Redesigning a nanobody against a phage tail protein

The target is a phage tail protein from Desulfobulbales.

Target sequence: MNPRFVLGANSLQFTRGIRYPVSRPVEKIQVIDRTGGGSLQVEDLGTTIKTFPIVFRGLPLADYQALKTWHNTICNGAANPFTYYDEEGNAHTVRLLTTKIDFPETSYHRFAGELLLEVVG

Starting nanobody, numbered sequentially rather than by an antibody scheme: DVQLVESGGGLVQPGGSLRLSCAASGRTLSDYNVGWFRQAPGKAREFVVAINKYDDTHDAVSLEGRFTISRDNAKNTVYLQINSLRPEDTAVYYCASVKNWLYINAEDESQYDYWGQGTLVTVSS

Predicted complex (target, then binder):
């Protein structure tokens, strides 16, 4: 399924899918030190980070303009979380962490670029 | 391309319930975003509730959840359930639709391409 964003009355359904390879990084935030005796010391900050890196390689102009409107007006950059429906149709509450939407036009009215979404814990 | 006909309006008492229907012909509504709007006498038309083709719903916050939308694709019909009716709910109720796979703001009436003629709901005072 192509990506879909929803926030309240607003929805955006992309007409292009995510480009392979696809990843779903998971990260633990921890401070890891060694003592003078070599023992491992771990400070777990209690947070698991899950993200969705989204790659587009031929995003049509209309999709790209809608994405910029979403960024600037609906989610206001990273300020307003929204629902992301992934390629399998699963819903996730996310923030858009990509602070600048400036995708190169790789052919006439076709844009390539990346977004980073982070799951809201 | 699609023609919409609302039905189910009439006179009701305060506190009652009413179900409005929006039947489509010409094309199936399964791929459409459908909204309900209403217009009281002398007032601007206002958004009530909408359902998209994925069955996500969005209602107007001011209506306090009294209005529920549902869809029956087998009957090509969308319903508006109105509960706890009040005299201020007296209005002509319109269904509207748009086939949009990109961006939509469900509350923006200018984004809807196809409109029914409306059905009158009168809540006695």
């Amino acid at each position: 399924m192509n990506p879909r964003f929803v926030l309240g009355a607003n929805s955006l359904q992309f007409t292009r899918g995510i480009r392979y390879p696809v990843s779903r990084p998971v990260e633990k935030i921890q401070v890891i030190d060694r003592t003078g005796g070599g023992s491992l010391q771990v400070e777990d900050l209690g947070t698991t980070i899950k993200t969705f890196p989204i790659v587009f390689r031929g995003l049509p102009l209309a999709d790209y303009q809608a994405l910029k409107t979403w960024h600037n007006t609906i989610c206001n950059g990273a300020a307003n979380p929204f629902t992301y429906y992934d390629e399998e149709g699963n819903a996730h509450t996310v923030r858009l962490l990509t602070t600048k939407i400036d995708f190169p036009e790789t052919s006439y009215h076709r844009f390539a670029g990346e977004l980073l979404l982070e799951v809201v814990g | 391309d699609v023609q919409l006909v609302e039905s189910g309006g009439g006179l009701v008492q305060p506190g009652g319930s009413l179900r409005l229907s929006c039947a489509a012909s010409g094309r199936t509504l399964s791929d459409y975003n459908v909204g309900w709007f209403r217009q009281a006498p002398g007032k601007a038309r206002e958004f009530v509730v909408a359902i998209n083709k994925y069955d996500d719903t969005h209602d107007a916050v001011s209506l306090e959840g009294r209005f529920t939308i549902s869809r029956d694709n087998a009957k090509n019909t969308v319903y508006l359930q109105i509960n706890s009716l009040r005299p201020e709910d007296t209005a002509v109720y319109y269904c509207a639709s748009v086939k949009n796979w990109l961006y939509i703001n469900a509350e923006d009436e200018s984004q809807y391409d196809y409109w029914g003629q409306g059905t009158l709901v009168t809540v006695s005072s």

All structures and binding effects described here are computed, not measured.

The first trial gives the binder Asn52→Ser + Tyr54→Leu + Ile104→Leu + Ala106→Gly. Asn52 grazes target Arg4, while Tyr54 rests on target Met1 and Arg4 and hydrogen-bonds to Gln13. Ile104 and Ala106 pair their backbones with target Ser11 and Ala9. The variant comes out far behind in the prediction, with no reliable binding mode. Losing the tyrosine and loosening the backbone with glycine may both contribute.

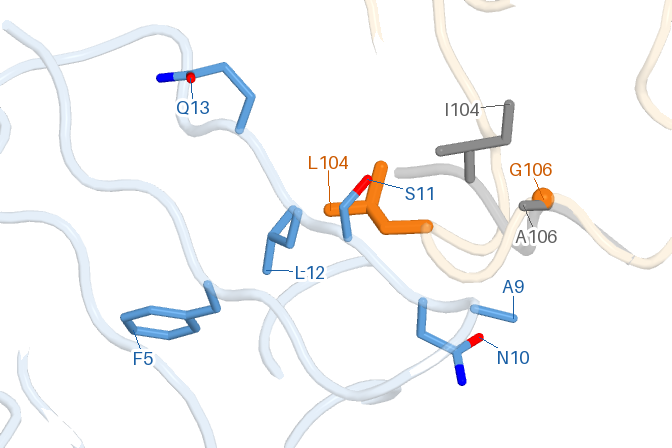
Ile104→Leu + Ala106→Gly overlaid on the earlier pose, with old side chains gray, new ones orange, and target residues, including Ala9 and Ser11, blue. Here and below, any dashes link polar atoms that lie close in one sampled model; the text follows the consensus of the predictions, so the two can differ.

Next, still from the start, comes Tyr54→Phe + Asp56→Tyr + Trp101→Lys + Tyr103→Asp. Tyr54 and Tyr103 hydrogen-bond to target Gln13 and Asn10, Asp56 forms a salt bridge with target Arg4, and Trp101 brushes target Gln13 and Phe14. The set is expected to reduce affinity sharply. No dependable complex emerges, perhaps because several polar contacts are disturbed together.

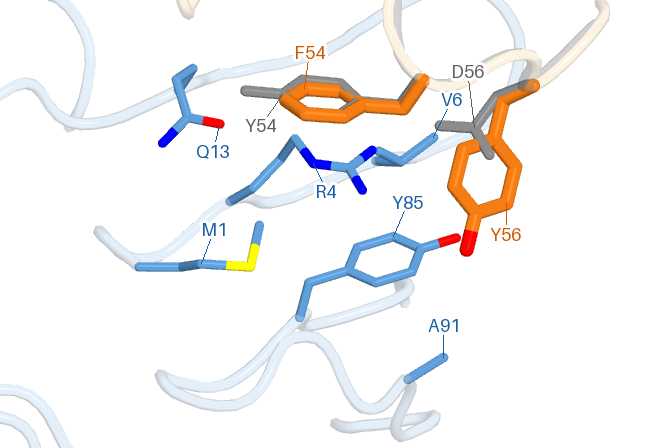
Asp56→Tyr + Tyr54→Phe overlaid on the earlier pose, near target Met1, Arg4 and Gln13.

Ile104→Tyr changes one residue in the binder's CDR3 loop, whose backbone bonds to target Ser11. It comes out far ahead in the prediction and becomes the working design. Tyr104 keeps that bond and lies against target Ala9, whose small side chain probably suits a flat ring. The pose also shifts: Asn52 gains packing and a hydrogen bond with target Ala9, Asp56 trades its salt bridge for contact with target Val6, and Tyr103 leaves target Asn10.

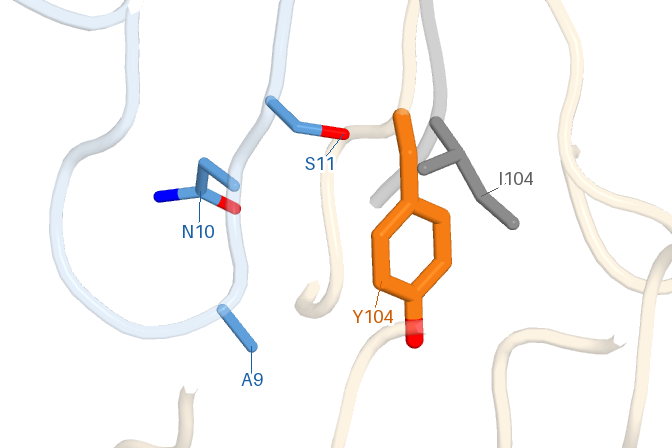
Ile104→Tyr beside target Ala9, Asn10 and Ser11.

Asn105→Thr alters the neighboring binder residue, which leans on target Ile74. Predicted affinity falls steeply, and the binder cannot be placed reliably. Threonine branches right beside the backbone, which may strain this loop.

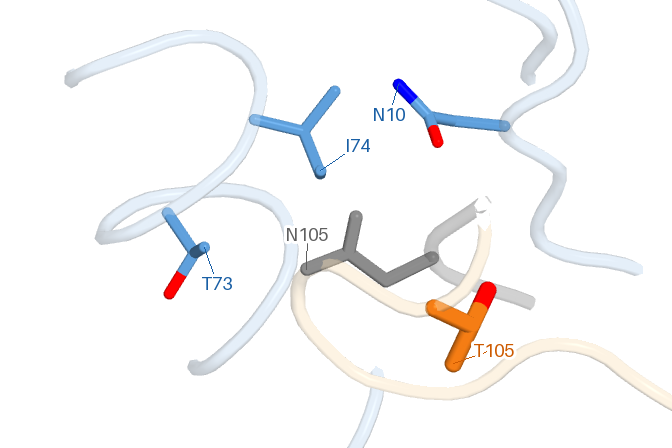
Asn105→Thr overlaid on the earlier pose, near target Asn10, Thr73 and Ile74.

In Thr57→Ser + Asn100→Pro + Trp101→Gly + Tyr103→Phe, the main contact residue is Tyr103, now against the target's helical Ala66, Thr69, Trp70 and Ile74. Thr57 skims target Gly8 and Ala9, and the other two make no lasting contact. The combination is expected to enhance affinity, and all four replacements join the working design. Phe103 gains target Leu12 and loses Trp70. Dropping the hydroxyl may suit this largely nonpolar patch, though proline and glycine could also reshape the loop.

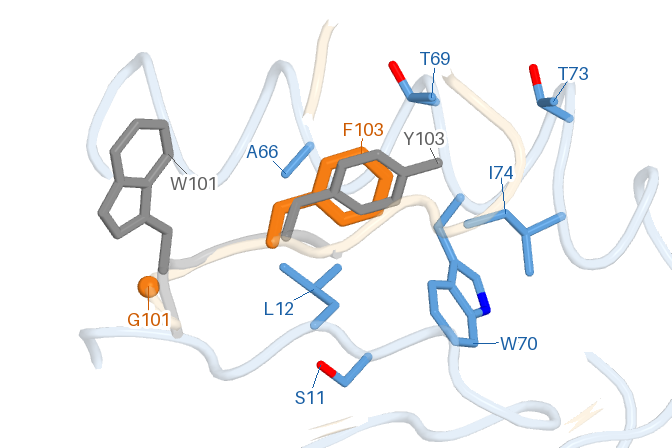
Tyr103→Phe + Trp101→Gly with target Leu12, Ala66, Thr69, Trp70 and Ile74.

The next trial is Ile51→Leu + Asp56→Phe + Ser57→Asp + Leu102→Tyr. The first three sit near target Val6, Gly8 and Ala9. Leu102 nestles among target Leu12, Ala62, Asp63 and Ala66, its backbone bonded to Gln13. The prediction puts this variant far behind. Asp57 gains a backbone bond to target Ala9, but Tyr54 and His58 lose contacts, and Tyr102 lies on target Gln13 and Thr15 instead. Its ring may not fit the leucine's pocket.

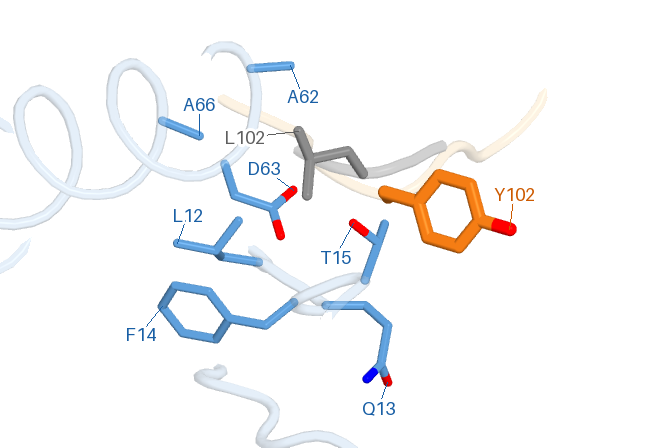
Leu102→Tyr with target Leu12, Gln13, Thr15 and Ala66.

Asp56→Ser + Ser57→Arg + Leu102→Met + Glu107→Trp revisits three of those positions and adds Glu107, which lightly touches target Asn10. A large drop in affinity is expected. Without a trustworthy pose, contacts cannot explain it.

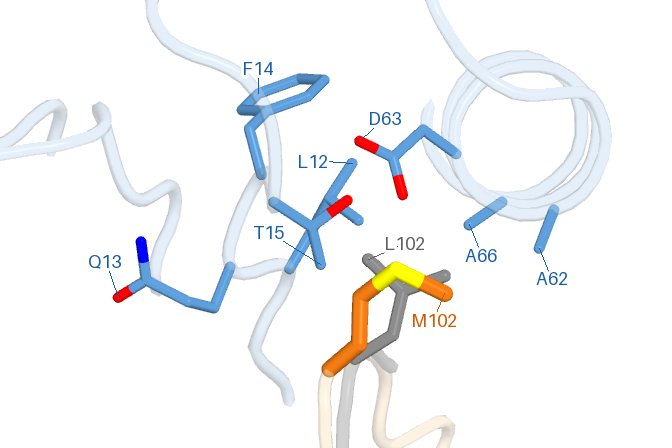
Leu102→Met with target Leu12, Ala62, Asp63 and Ala66.

Ser57→Asp + His58→Glu + Tyr104→Phe + Glu107→Phe changes residues around the target's Gly8–Asn10 turn, where His58 covers Gly8 and Ala9 and hydrogen-bonds to the latter's backbone. This set lands far behind in the prediction. Phe104 keeps the tyrosine's contacts and Asp57 gains a backbone bond, but Glu58 retains only packing on target Ala9. Losing the histidine ring and adding adjacent negative charges are plausible costs.

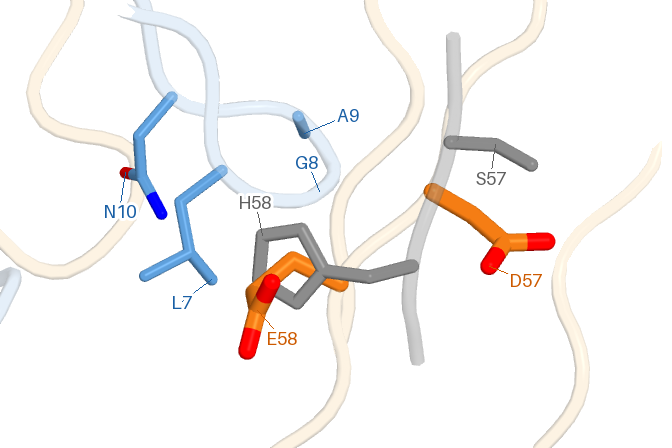
His58→Glu + Ser57→Asp beside target Gly8 and Ala9.

Asp55→Gly removes a binder side chain with no persistent target contact. The prediction is essentially unchanged, and the working design stays. Glycine makes no contact either, suggesting a tolerant position.

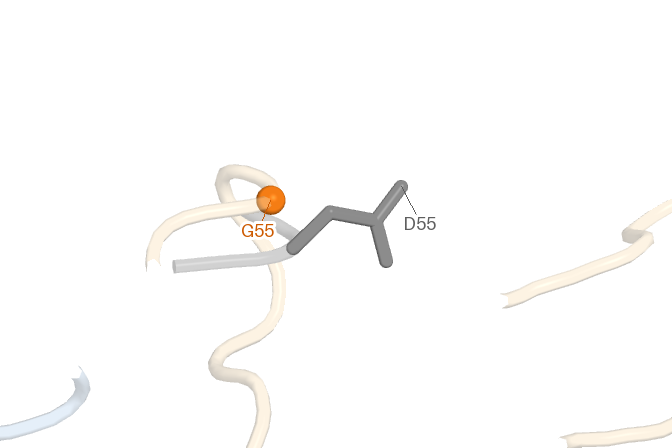
Asp55→Gly, with no target residue close enough to draw.

Lys53→Val also replaces a binder residue that stays clear of the target. It comes out about level in the prediction and is not kept. Valine remains out of contact, so this charge probably matters little.

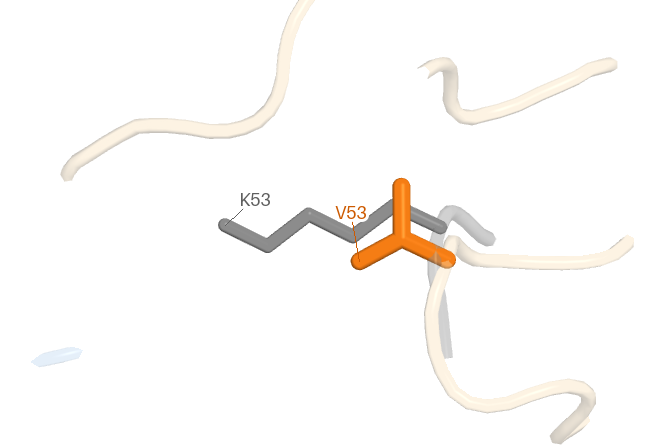
Lys53→Val, with no target residue close enough to draw.

Tyr54→Gln + Asp56→Leu + His58→Ile + Tyr104→Met replaces residues that rest on target Arg4, Val6, Gly8 and Ala9. It is expected to reduce affinity greatly, and yields no convincing arrangement. Three rings disappear together, possibly taking away the flat surfaces that enclose the target's turn and strands.

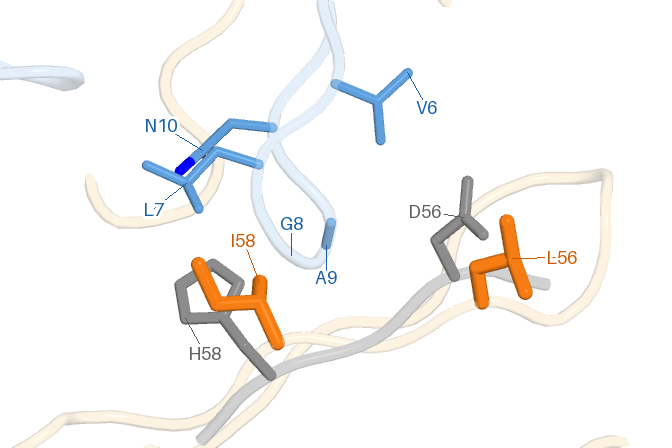
His58→Ile + Asp56→Leu overlaid on the earlier pose, near target Val6, Gly8 and Ala9.

Another trial combines Ile51→Trp + Asn52→His + Asp56→Gly + Tyr104→Leu. Asp56 meets target Val6, while the others surround target Ala9, Asn52 hydrogen-bonding to its backbone. In the prediction the variant trails far behind, its placement uncertain. Bulkier residues at 51 and 52 and the missing ring at 104 could each spoil the fit.

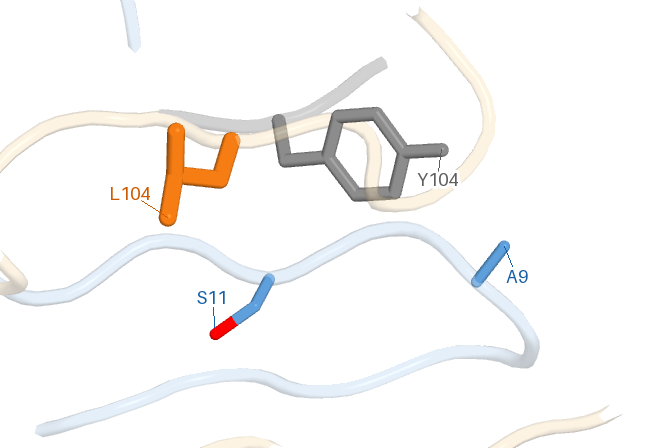
Tyr104→Leu beside target Ala9 and Ser11.

Ala50→Ile + Ser57→Thr + Leu102→Val + Glu107→Thr changes the pocket-filling leucine and three residues that graze the target's turn. Affinity is predicted to be much lower. Val102 keeps its backbone bond but packs only against target Asp63, so it is probably too short. Asn52 also lets go of target Ala9, and the return of Asp56's salt bridge and extra Phe103 contacts do not compensate.

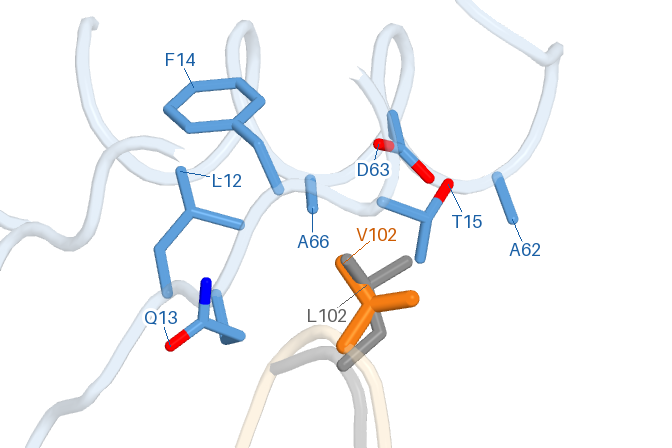
Leu102→Val with target Leu12, Gln13, Asp63 and Ala66.

Asn105→Ser returns to the binder residue lying on target Ile74. Expected affinity hardly moves, and asparagine stays. Serine only brushes target Asn10 and Ile74, so that packing seems dispensable. Threonine's earlier cost therefore more likely comes from its extra methyl group.

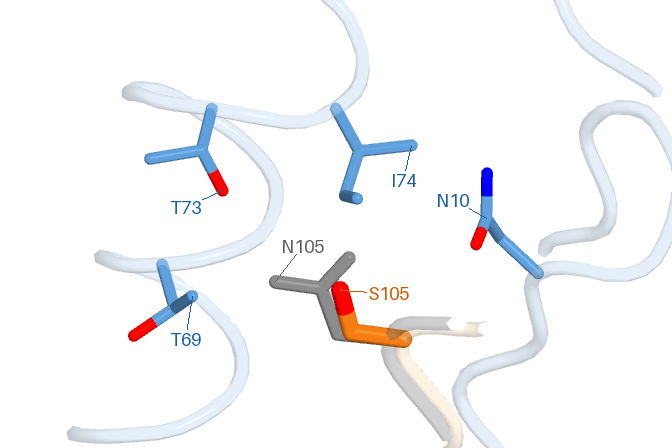
Asn105→Ser near target Asn10 and Ile74.

With Ala50→Tyr + Ile51→Phe + Tyr54→Arg + Ser57→Ile, the binder exchanges its ring on target Arg4 and three residues that skim target Ala9. The result falls far behind in the prediction and has no settled pose. Arginine may repel target Arg4, and the new rings may crowd the binder's CDR2 loop.

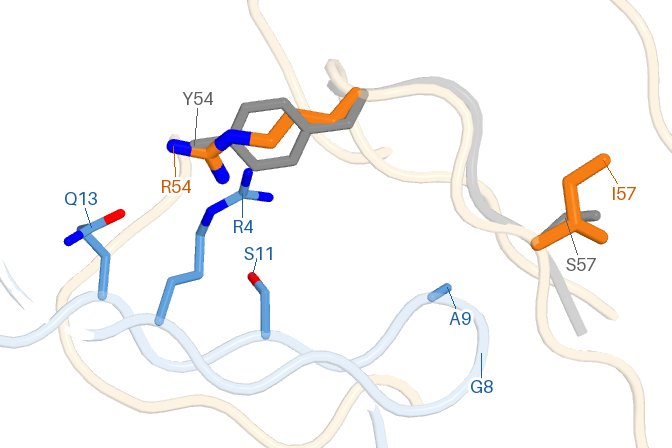
Tyr54→Arg + Ser57→Ile overlaid on the earlier pose, near target Arg4, Gly8 and Ala9.

Then comes Ser57→Asn + Leu102→Asn + Asn105→Ser + Ala106→Pro. Ser57 grazes the target's turn, Leu102 fills its pocket, Asn105 touches target Ile74, and Ala106's backbone bonds to target Asn10. These replacements are expected to reduce affinity substantially. Asn102 still reaches target Leu12 and Gln13 but loses the helix, suggesting that a polar amide suits the pocket poorly. Pro106 rests on target Ala9 without the former bond, and proline has no backbone hydrogen to donate.

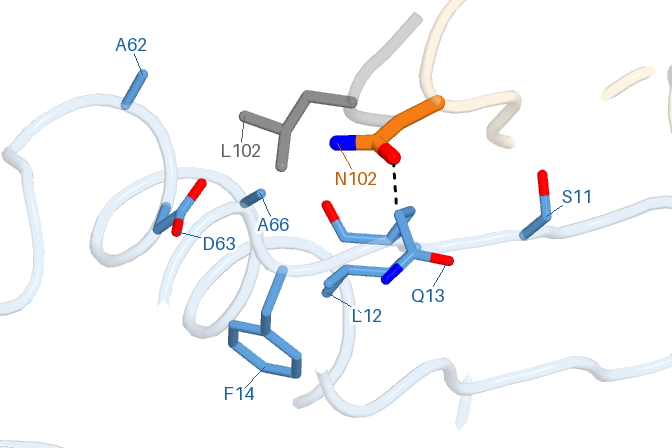
Leu102→Asn with target Leu12, Gln13, Ala62 and Ala66.

In Thr28→Ser + Lys53→Val + Asp55→Gly + Asp56→Gly, only Asp56 starts with a steady contact, on target Val6. The variant comes out ahead in the prediction and becomes the working design. Gly56 merely skims target Gly8 and Ala9, but Asn52 gains a hydrogen bond to target Gly8, Tyr54 reaches target Ser11, and Phe103 meets target Trp70, while Asn105 leaves target Ile74. A more flexible CDR2 may settle more closely. The replacements at 53 and 55 are neutral alone, which points toward Gly56 or a joint effect, but no trial separates these.

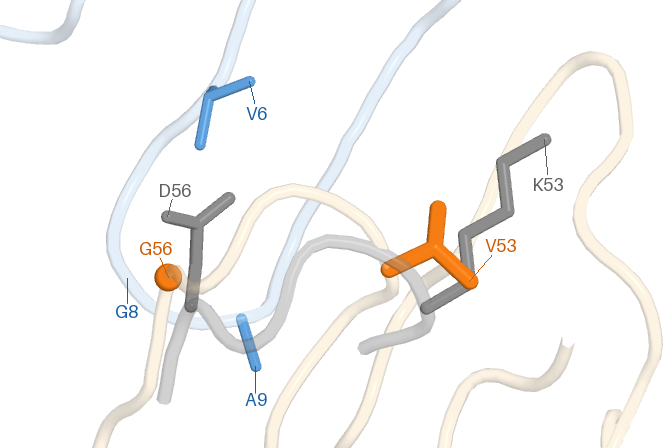
Asp56→Gly + Lys53→Val near target Val6, Gly8 and Ala9.

This design is the best overall, far ahead of the start in the prediction and with a confidently modelled interface: DVQLVESGGGLVQPGGSLRLSCAASGRSLSDYNVGWFRQAPGKAREFVVAINVYGGSHDAVSLEGRFTISRDNAKNTVYLQINSLRPEDTAVYYCASVKPGLFYNAEDESQYDYWGQGTLVTVSS

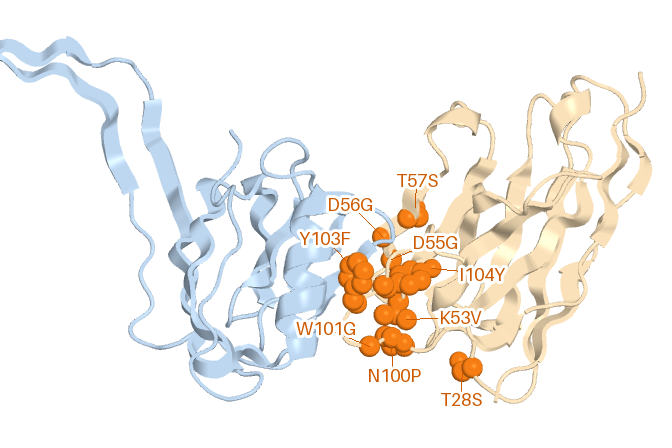
The final complex, with the target pale blue, the binder pale orange and side chains that differ from the start as orange spheres.

The predictions favor a binder whose CDR3 backbone runs along the target's Asn10–Gln13 strand, hydrogen-bonding through positions 102, 104 and 106. They favor leucine at 102, between target Leu12 and the helix, and phenylalanine at 103, against that helix. Tyrosine at 104, over target Ala9, has the clearest support, being the only gain traced to a single replacement. In CDR2, the favored arrangement has Asn52 and His58 hydrogen-bonding to the backbone of the target's Gly8–Ala9 turn and Tyr54 lying on target Arg4, with small residues at 55 to 57.

The predictions disfavor threonine at binder position 105, although serine is tolerated. They also argue against replacing Leu102, Tyr54 or His58, or adding bulk at 50, 51 and 57, though those warnings rest on combined replacements. The salt bridge to target Arg4 appears expendable. In these models, the target mainly rewards backbone hydrogen bonds surrounded by close-fitting rings and nonpolar side chains.